Q: Which surface of gluconokinase, the bacterial enzyme that phosphorylates gluconate, does this nanobody cover? Here are the two chains, each numbered sequentially from its first residue.

Target, gluconokinase: MGVCGSGKTTIGRLLAKRLEWAFLEADTFHLSEARRRMAQGKPLDEADRGPWIGRIAEALAAQVARREDTVLACSALRAIHRDRLARVAGGGWHVVHLSGAPELIAERLRERRDHYAGPELLESQLATLESPKDAQNLSIDQSPEALVESIASWLDEESSPT

Starting nanobody: QVQLQESGGGLVQAGGSLRLSCAASGGDVILGLMGWFRQAPGKEREFVAASDYFDGDTYYADSVRGRFTISRDNAKNTVYLEMNSLKPEDTAVYYCAASWAFTLRYARRGIYDFWGQGTQVTVSS

Here is the predicted structure of the unmutated complex.
């Protein structure tokens, strides 16, 4: 998880490839109208957020029913939304929080031309963010490769005990 | 509910060409993976081709590489399979498949969220 520009999609795809796990992108579950509004710098409407999480939860439930290990790239800024997804996932739910200085994230967003999230959306997401309690917290100052290896090592440790 | 509808199947002579289409309906969301499988009578369903939404990467079974081309029209939520240099061995029911999630390992194994009804392709000698 993380705010827009934190690299959650990039790291999530690399991690899924590294682990040979399925990859699920939460942003594909936005309706086209919501995607258009966010490309204009407008935050996601709170009335749209619940149904959006619901669609993600349905896709995640399908992965659980198949017993398919999955990387989910999702902002999931509110604890209630993370809790909803965690209930669907059951045991084996792990959260990685990608974070960094707001200035670094804003710089990365300004360099991206094909993403709908801009600096205006970043401010809204930072204000919404409810930091997770039981997560691996990682600074985005590291290389993508270093972040992926840190996550992979952490997941191996979590699966080793009991 | 996402529903997949294939079209474009039929009878063709060996060496000929066909284009299959698969339209996804019942949602305004983006499918992470779309692909094609086929099943000949008395045989197991086998992977043909898949296309990844994110990178536009394409994947092919060895038996069709260089002859078949998969493409996507993301605006229409439609995937195409252009089949050239068809052989009698290509005779099968062709199924469209789609998934929310992507993994190369499962794309080839037929682990998908949605399946079409299938369209018959018959290649005469």
């Amino acid at each position: 998880m993380g705010v827009c520009g934190s690299g959650k999609t990039t790291i999530g795809r690399l991690l899924a490839k590294r682990l040979e796990w399925a990859f699920l992108e939460a942003d594909t579950f936005h309706l086209s109208e919501a995607r258009r509004r966010m490309a204009q710098g407008k935050p996601l409407d709170e009335a749209d957020r619940g149904p959006w999480i619901g669609r993600i939860a349905e896709a995640l439930a399908a992965q659980v029913a198949r017993r398919e290990d999955t990387v989910l790239a999702c902002s999931a800024l509110r604890a209630i939304h993370r809790d909803r997804l965690a209930r669907v996932a059951g045991g084996g739910w792990h959260v990685v929080h990608l974070s960094g200085a707001p200035e670094l994230i804003a710089e990365r967003l300004r360099e991206r031309r094909d993403h709908y999230a801009g600096p205006e959306l970043l401010e809204s997401q930072l204000a919404t963010l409810e930091s997770p309690k039981d997560a691996q917290n990682l600074s985005i100052d590291q290389s993508p490769e270093a972040l992926v290896e840190s996550i992979a090592s952490w997941l191996d440790e979590e699966s080793s005990p009991t | 509910q996402v529903q997949l509808q294939e079209s474009g199947g039929g009878l063709v002579q060996a060496g000929g060409s066909l284009r299959l289409s698969c339209a996804a309906s019942g949602g305004d969301v983006i499918l992470g993976l779309m692909g094609w499988f086929r099943q000949a009578p008395g045989k197991e369903r086998e992977f043909v081709a898949a296309s990844d939404y994110f990178d536009g990467d394409t994947y092919y079974a060895d038996s069709v590489r260089g002859r078949f081309t998969i493409s996507r029209d993301n605006a229409k939520n439609t995937v195409y399979l252009e089949m050239n240099s068809l052989k009698p061995e290509d005779t099968a029911v062709y199924y469209c498949a789609a998934s929310w999630a992507f993994t190369l390992r499962y794309a080839r194994r037929g682990i998908y969220d949605f399946w079409g009804q299938g369209t018959q392709v018959t290649v005469s000698s």

A: It covers a patch with a greasy middle and charged edges. The target's Phe23 and Leu24 lie on a strand beside helical Phe29 and Ala59. Around them sit basic Arg13, Lys17, Arg35 and Arg66, and acidic Glu20 and Glu68. In the starting design, CDR1 meets Phe29, Leu31 and Ser32, CDR2 puts acids near Arg13 and Lys17, and CDR3 runs along the strand toward Glu68 and Arg66. Poses and outcomes alike are computed predictions, not laboratory measurements.

Q: Take the first mutant: D55E in CDR2, with T103D and Y106L in CDR3. What happens?

A: Computed binding stays about level, so the starting design remains the incumbent. Asp55 had salt bridges with the target's Arg13 and Lys17, and Glu55 holds neither steadily. Asp103 still touches Ala22, while Leu106 still rests on Glu68 but loses tyrosine's hydrogen bond. Elsewhere, Asp28 gains a backbone hydrogen bond to Arg35, and Arg105 gains one to the backbone of Glu20. Perhaps these gains offset the losses.

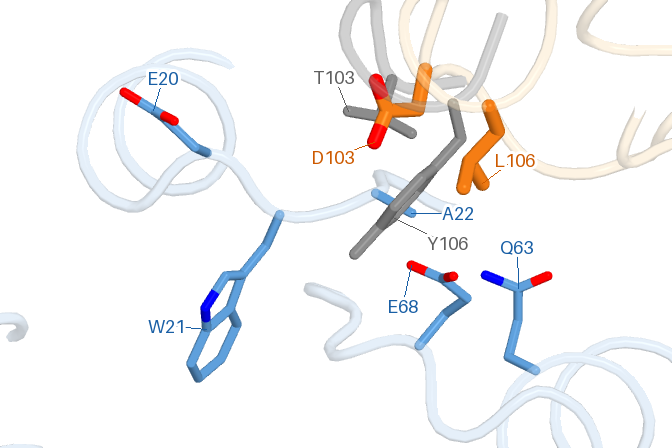
T103D and Y106L near target residues Glu20, Trp21, Ala22, Gln63 and Glu68, with the old side chains gray, the new ones orange and the target blue. Only one of the repeated predictions is pictured each time, with dashes for its possible hydrogen bonds; some don't hold up in repeat predictions, and the text doesn't count them.

Q: Now F102A and L104P, both in CDR3, made on the starting design?

A: This mutant is more likely to bind, by the model, and both mutations carry forward. Residue 102 pairs backbone to backbone with the target's Phe23 before and after, and residue 104 has no steady target contact either way. The contacts therefore don't explain the gain, and nothing separates the two mutations.

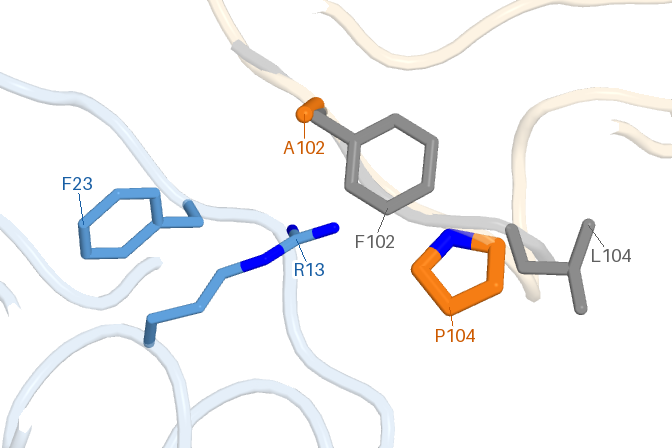
F102A and L104P, with target residues Arg13 and Phe23.

Q: On that new incumbent, what about F54Y and D55I in CDR2, with R109T in CDR3?

A: The modelled interaction gets much weaker, and the incumbent stands. Phe54 had been lying against Arg13, Phe23, Glu25 and Thr28, Asp55 bridging to Arg13 and Lys17, and Arg109 bridging to Glu68. The model finds no reliable placement for the mutant, so there are no new contacts to compare. A likely factor is that uncharged isoleucine cannot pair with the target's two basic residues.

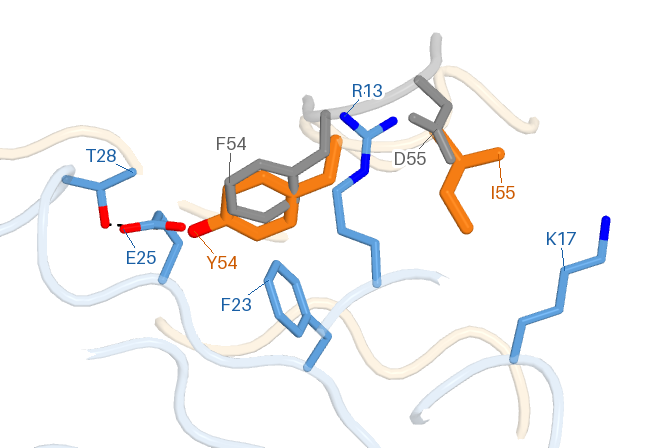
F54Y and D55I, with target residues Arg13, Lys17, Phe23, Glu25 and Thr28.

Q: D28N in CDR1, plus A101Y and R105G in CDR3?

A: This one is disfavored by the calculation, and the incumbent is unchanged. Tyr101 actually reaches more of the target than alanine did: Ala22, Leu24, Ala59 and Gln63, plus a hydrogen bond to the backbone of Ala59. But Asn28 keeps only Leu31, losing Asp28's hydrogen bonds to Ser32, and Gly105 loses arginine's packing and salt bridge with Glu20. Those polar losses may outweigh the tyrosine's added contacts.

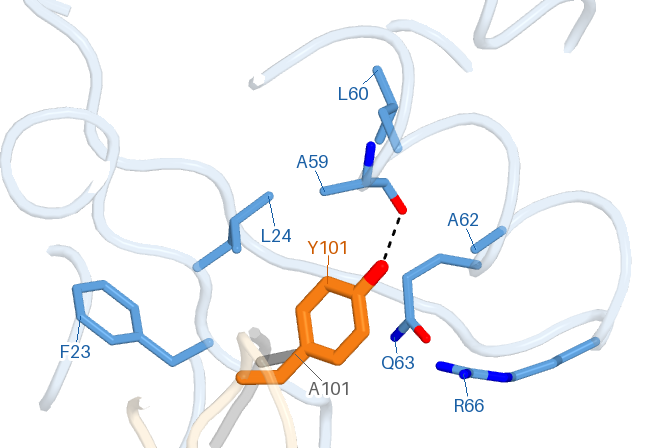
A101Y, with target residues Phe23, Leu24, Ala59, Leu60, Ala62, Gln63 and Arg66.

Q: V29I in CDR1 and W100R in CDR3, which both face the target's Phe29?

A: Computed binding goes up, and the pair joins the incumbent. The contact partners don't change: Ile29 still meets Phe29, and Arg100 still lies on Phe29 and Ala59, as the tryptophan did. One possible reason is that isoleucine, slightly larger than valine, covers a little more of Phe29. The share owed to arginine is unresolved.

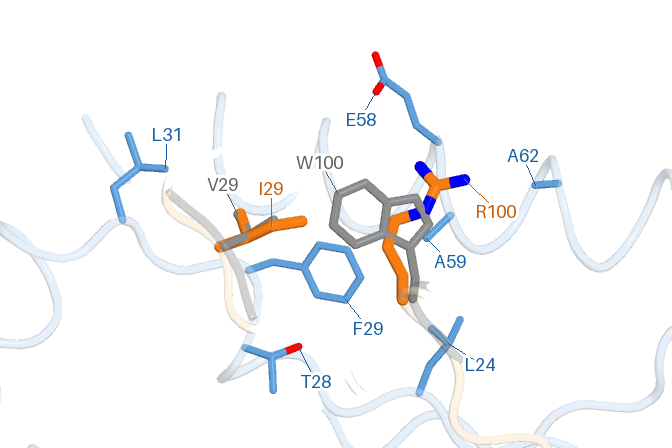
V29I and W100R, with target residues Leu24, Thr28, Phe29, Leu31, Glu58, Ala59 and Ala62.

Q: Next, D57E in CDR2 with R100L and A102F in CDR3?

A: The mutant is less likely to bind, by the model, and is set aside. Glu57 keeps aspartate's salt bridge with Lys17. Phe102 keeps the backbone pairing with Phe23 and adds side-chain packing there. Leu100, however, touches Phe29 but no longer Ala59, and Asp55 loses its bridge to Lys17. Leucine's shorter, uncharged side chain may be a poorer fit than arginine's at position 100.

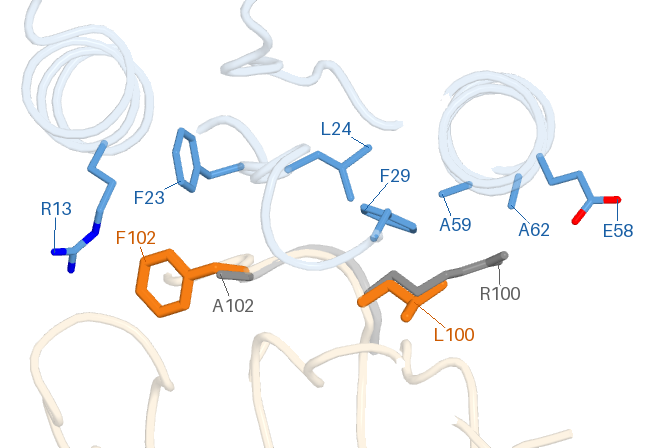
R100L and A102F, with target residues Arg13, Phe23, Leu24, Phe29, Glu58, Ala59 and Ala62.

Q: I29T in CDR1, D55Y in CDR2 and Y106E in CDR3?

A: The modelled interaction weakens, so the incumbent holds. Thr29 still touches Phe29. Tyr55 swaps two salt bridges for packing on Arg13 and Lys17 and a hydrogen bond to the backbone of Arg13. Glu106 sits near the target's Glu68, where tyrosine had packed. The salt bridges from Asp28 to Arg35 and from Asp52 to Arg13 disappear too. The loss probably reflects poorer charge matching, with acid now facing acid.

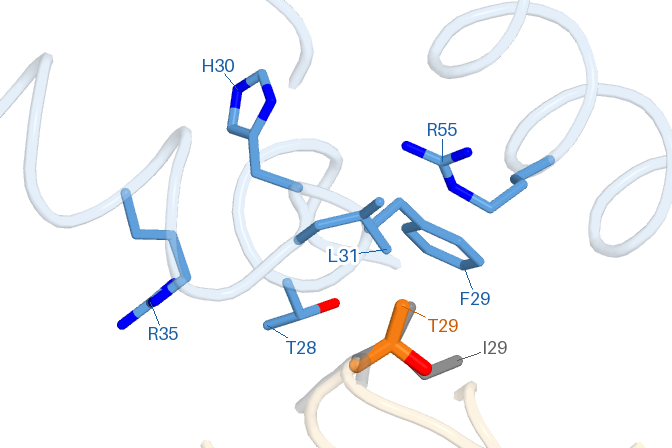
I29T, with target residues Thr28, Phe29, His30, Leu31, Arg35 and Arg55.

Q: Suppose D55E returns, this time with R100K and A101S in CDR3?

A: Computed binding falls sharply, and none of the three is kept. In the incumbent, Asp55 bridges to Arg13 and Lys17, Arg100 covers Phe29 and Ala59, and Ala101 meets Leu24. The mutant has no trustworthy pose to set against that. Serine may suit the spot poorly, since it brings a polar group to greasy Leu24, but the trial cannot single it out.

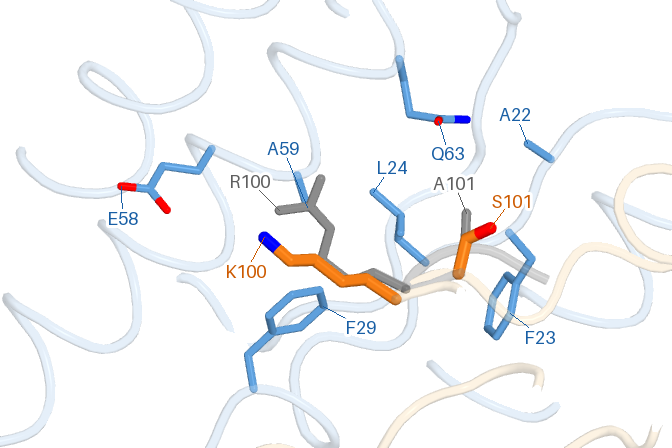
R100K and A101S, with target residues Ala22, Phe23, Leu24, Phe29, Glu58, Ala59 and Gln63.

Q: D28N and I29V in CDR1, together with A102F in CDR3?

A: The calculation disfavors it, leaving the incumbent in place. Val29 still meets Phe29, and Phe102 still pairs through its backbone with Phe23. The visible change is at position 28: asparagine keeps Leu31 and makes a backbone hydrogen bond to Arg35, but loses both hydrogen bonds to Ser32 and the salt bridge with Arg35. Uncharged asparagine cannot replace that bridge, which may account for part of the drop.

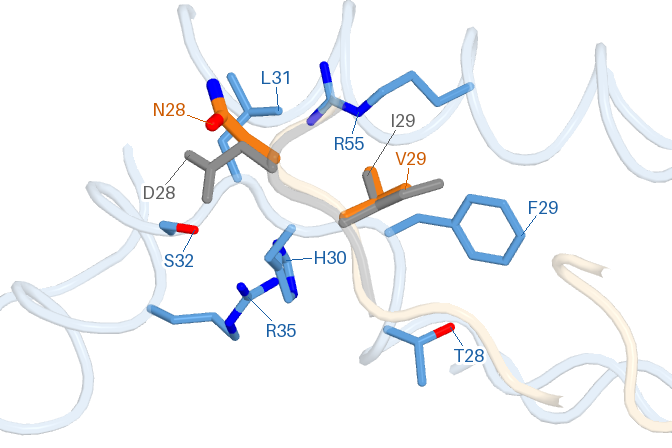
D28N and I29V, with target residues Thr28, Phe29, His30, Leu31, Ser32, Arg35 and Arg55.

Q: I29Q in CDR1, with tryptophan at two neighboring CDR3 positions, R100W and A101W?

A: This mutant is much less likely to bind, by the model, and the incumbent survives. No dependable pose emerges, so the fate of the contacts with Phe29, Ala59 and Leu24 is unknown. Trp100 was present in the starting design, so the likelier suspects are polar glutamine against Phe29 and a bulky ring in place of small Ala101.

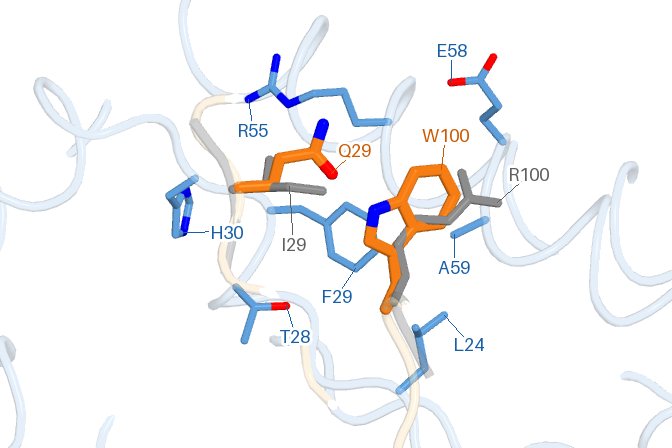
I29Q and R100W, with target residues Leu24, Thr28, Phe29, His30, Arg55, Glu58 and Ala59.

Q: F54R in CDR2, plus R100Q and R105S in CDR3?

A: Computed binding goes down, and the incumbent stays. Gln100 keeps both of arginine's partners, Phe29 and Ala59, and Ser105 only grazes Glu20 and Trp21. Arg54 lies against the target's Arg13, without phenylalanine's contacts to Phe23, Glu25 and Thr28. Tyr53 gains contacts with Glu25 and Thr28, yet Asp55 and Asp57 lose their salt bridges. Repulsion between Arg54 and Arg13 is a plausible contributor.

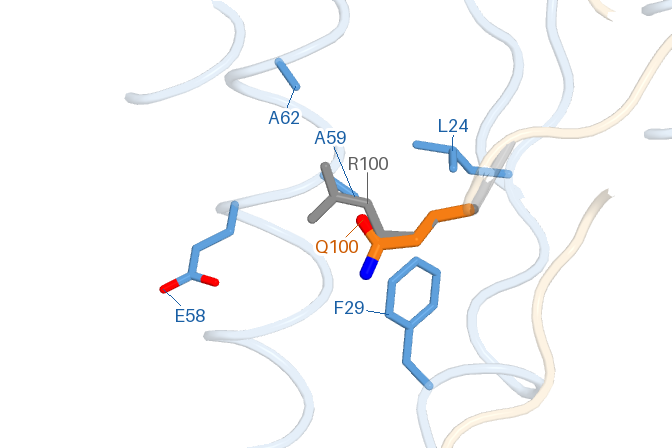
R100Q, with target residues Leu24, Phe29, Glu58, Ala59 and Ala62.

Q: G32P in CDR1, with D52E and D57E lengthening two CDR2 acids?

A: The model favors this mutant, and all three mutations carry forward. The contacts are mixed. Pro32 now touches Thr28, where glycine touched nothing, but Glu52 only grazes Arg13 and Glu57 no longer holds Lys17. Asp28 loses its bridge to Arg35, and Arg100 comes near like-charged Arg66. Proline's extra nonpolar surface may help, though the contacts alone would not have foretold a gain.

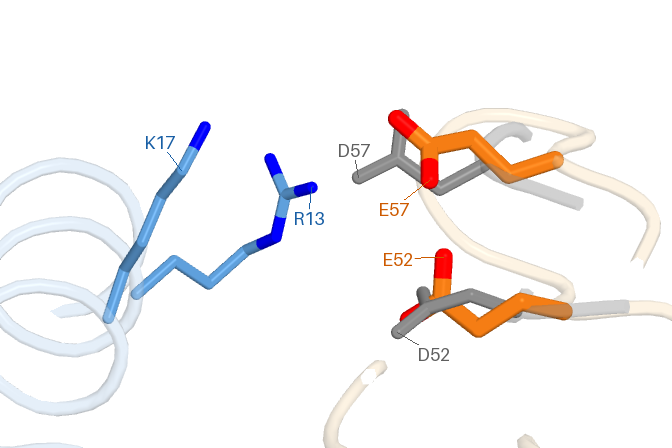
D52E and D57E, with target residues Arg13 and Lys17.

Q: On this incumbent, D28L and P32S in CDR1, plus A101K in CDR3?

A: The modelled interaction becomes far weaker, so all three are dropped. The incumbent's Asp28 hydrogen-bonds to both the side chain and backbone of Ser32, Pro32 touches Thr28, and Ala101 meets Leu24. The mutant's own placement is too uncertain to read. Leucine's side chain cannot make Asp28's hydrogen bonds, which is one probable cost among three mutations.

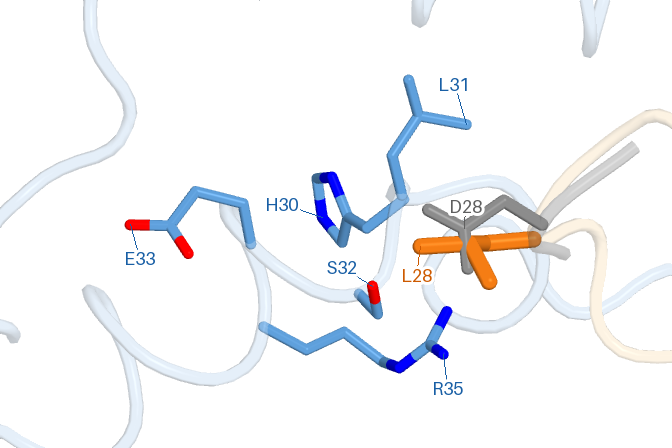
D28L laid onto the earlier design's pose, with target residues His30, Leu31, Ser32, Glu33 and Arg35.

Q: R100A and A101S, side by side in CDR3?

A: Computed binding drops steeply, and the incumbent remains. Arg100 now bridges to the target's Glu58 as well as covering Phe29 and Ala59, despite lying near Arg66. The model offers no credible pose for the mutant. Alanine is too short and has no charge to replace those contacts, though A101S may share the blame.

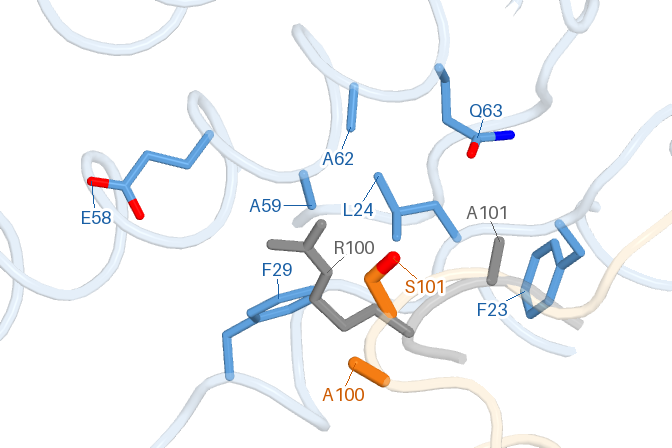
R100A and A101S, with target residues Phe23, Leu24, Phe29, Glu58, Ala59, Ala62 and Gln63.

Q: I30G and P32A in CDR1, with Y106D in CDR3?

A: It is strongly disfavored by the calculation, and nothing is kept. Ile30 packs on Thr28 and Arg35 while pairing with Thr28 through its backbone, Pro32 also touches Thr28, and Tyr106 lies on Ala22 and Glu68. With no settled pose, the individual losses can't be traced. Glycine has no side chain to replace isoleucine's packing, which is probably part of the cost.

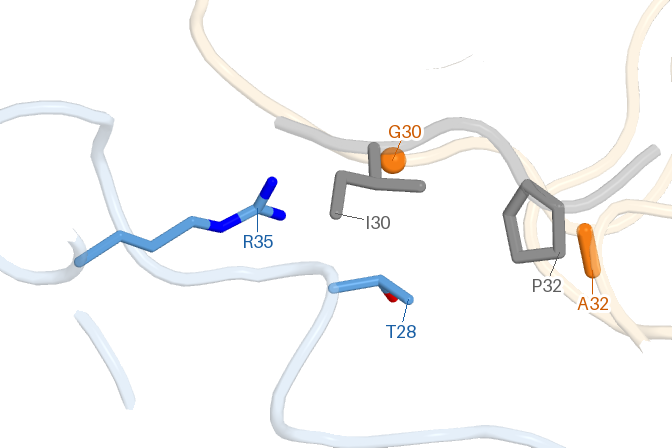
I30G and P32A, with target residues Thr28 and Arg35.

Q: R100I with A102F, both in CDR3?

A: The mutant is far less likely to bind, by the model, and the incumbent stands. Here a pose can be read. Phe102 keeps the backbone pairing with Phe23, but Ile100 touches only Ala59, giving up Phe29 and the salt bridge with Glu58. Isoleucine's lack of charge is a reasonable partial explanation.

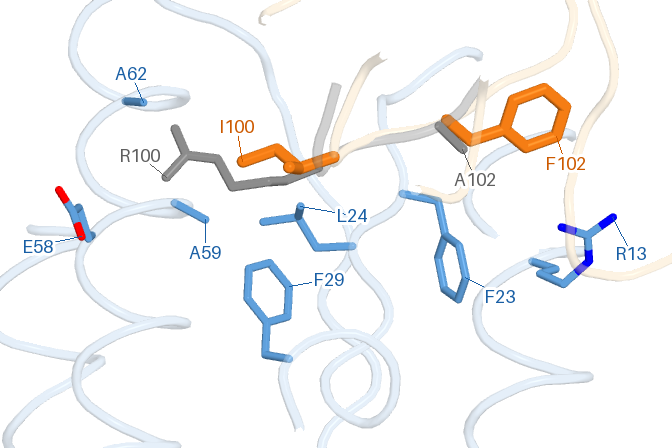
R100I and A102F, with target residues Arg13, Phe23, Leu24, Phe29, Glu58, Ala59 and Ala62.

Q: And D55E in CDR2, with A102W and A107P in CDR3?

A: Computed binding rises, and this mutant becomes the incumbent. Trp102 keeps the backbone pairing with Phe23 and now packs on both Phe23 and Lys17. Glu55 merely grazes Arg13, and Pro107 has no steady contact. Nearby, Pro104 reaches Glu20, Arg108 takes over from Arg109 in bridging to Glu68, and Gly110 makes a backbone hydrogen bond to Arg66. Tryptophan's large aromatic surface probably helps, but the three mutations were not separated.

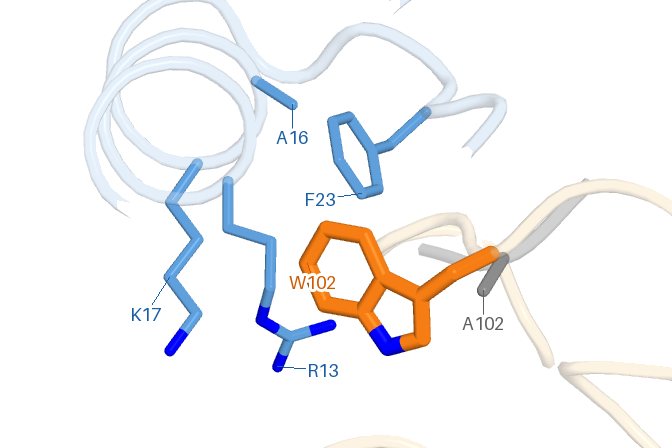
A102W, with target residues Arg13, Ala16, Lys17 and Phe23.

Q: Where does that leave the design?

A: That last incumbent is the best of the series, predicted to bind far better than the start and with a confidently modelled interface. It carries V29I, G32P, D52E, D55E, D57E, W100R, F102W, L104P and A107P.

Final nanobody: QVQLQESGGGLVQAGGSLRLSCAASGGDIILPLMGWFRQAPGKEREFVAASEYFEGETYYADSVRGRFTISRDNAKNTVYLEMNSLKPEDTAVYYCAASRAWTPRYPRRGIYDFWGQGTQVTVSS

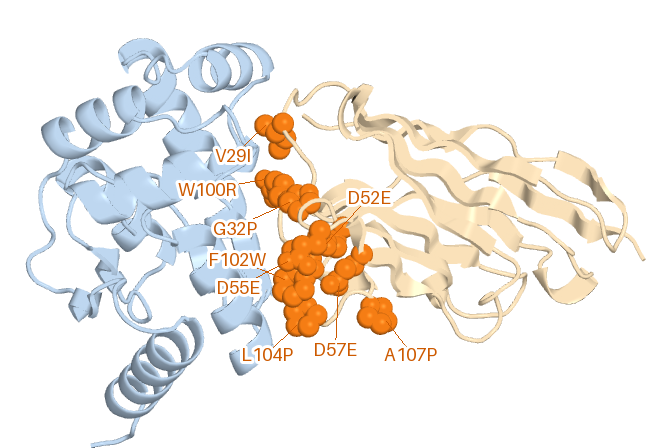
The whole final complex, with the target pale blue, the binder pale orange and the side chains that differ from the start shown as orange spheres.

Q: So what does this target want from a binder?

A: The predictions favor a greasy core ringed by matched charges. In CDR1, they favor aspartate at 28 for Ser32 and a nonpolar side chain at 29 for Phe29, with isoleucine in the best design. Ile30 and Pro32 both belong to that design, and the mutants that replaced them fared far worse, though always in company.

In CDR2, Phe54 suits the pocket formed by Arg13, Phe23, Glu25 and Thr28; mutants with tyrosine or arginine there did worse. Acids at 52 and 55 suit basic Arg13, but the preferred length is unclear: D55E came with a level result, a sharp drop and a gain, depending on its partners.

In CDR3, arginine at 100 combines contact with Phe29 and Ala59 with a charge near Glu58. Every mutant that replaced it lost ground, although other mutations always came along. Alanine at 101 fits against Leu24, and mutants with larger or polar residues there all did worse. Position 102 is subtler: alanine and then tryptophan arrived with gains, while each return to phenylalanine came with a loss. Basic residues at 105 and 108 suit Glu68.

What to avoid, as far as these combined trials can show, is acid at 106 facing Glu68, a basic residue at 54 facing Arg13, and polar side chains against Phe29 or Leu24. More contacts alone are no guarantee: Tyr101 gained several in a mutant predicted to bind less well.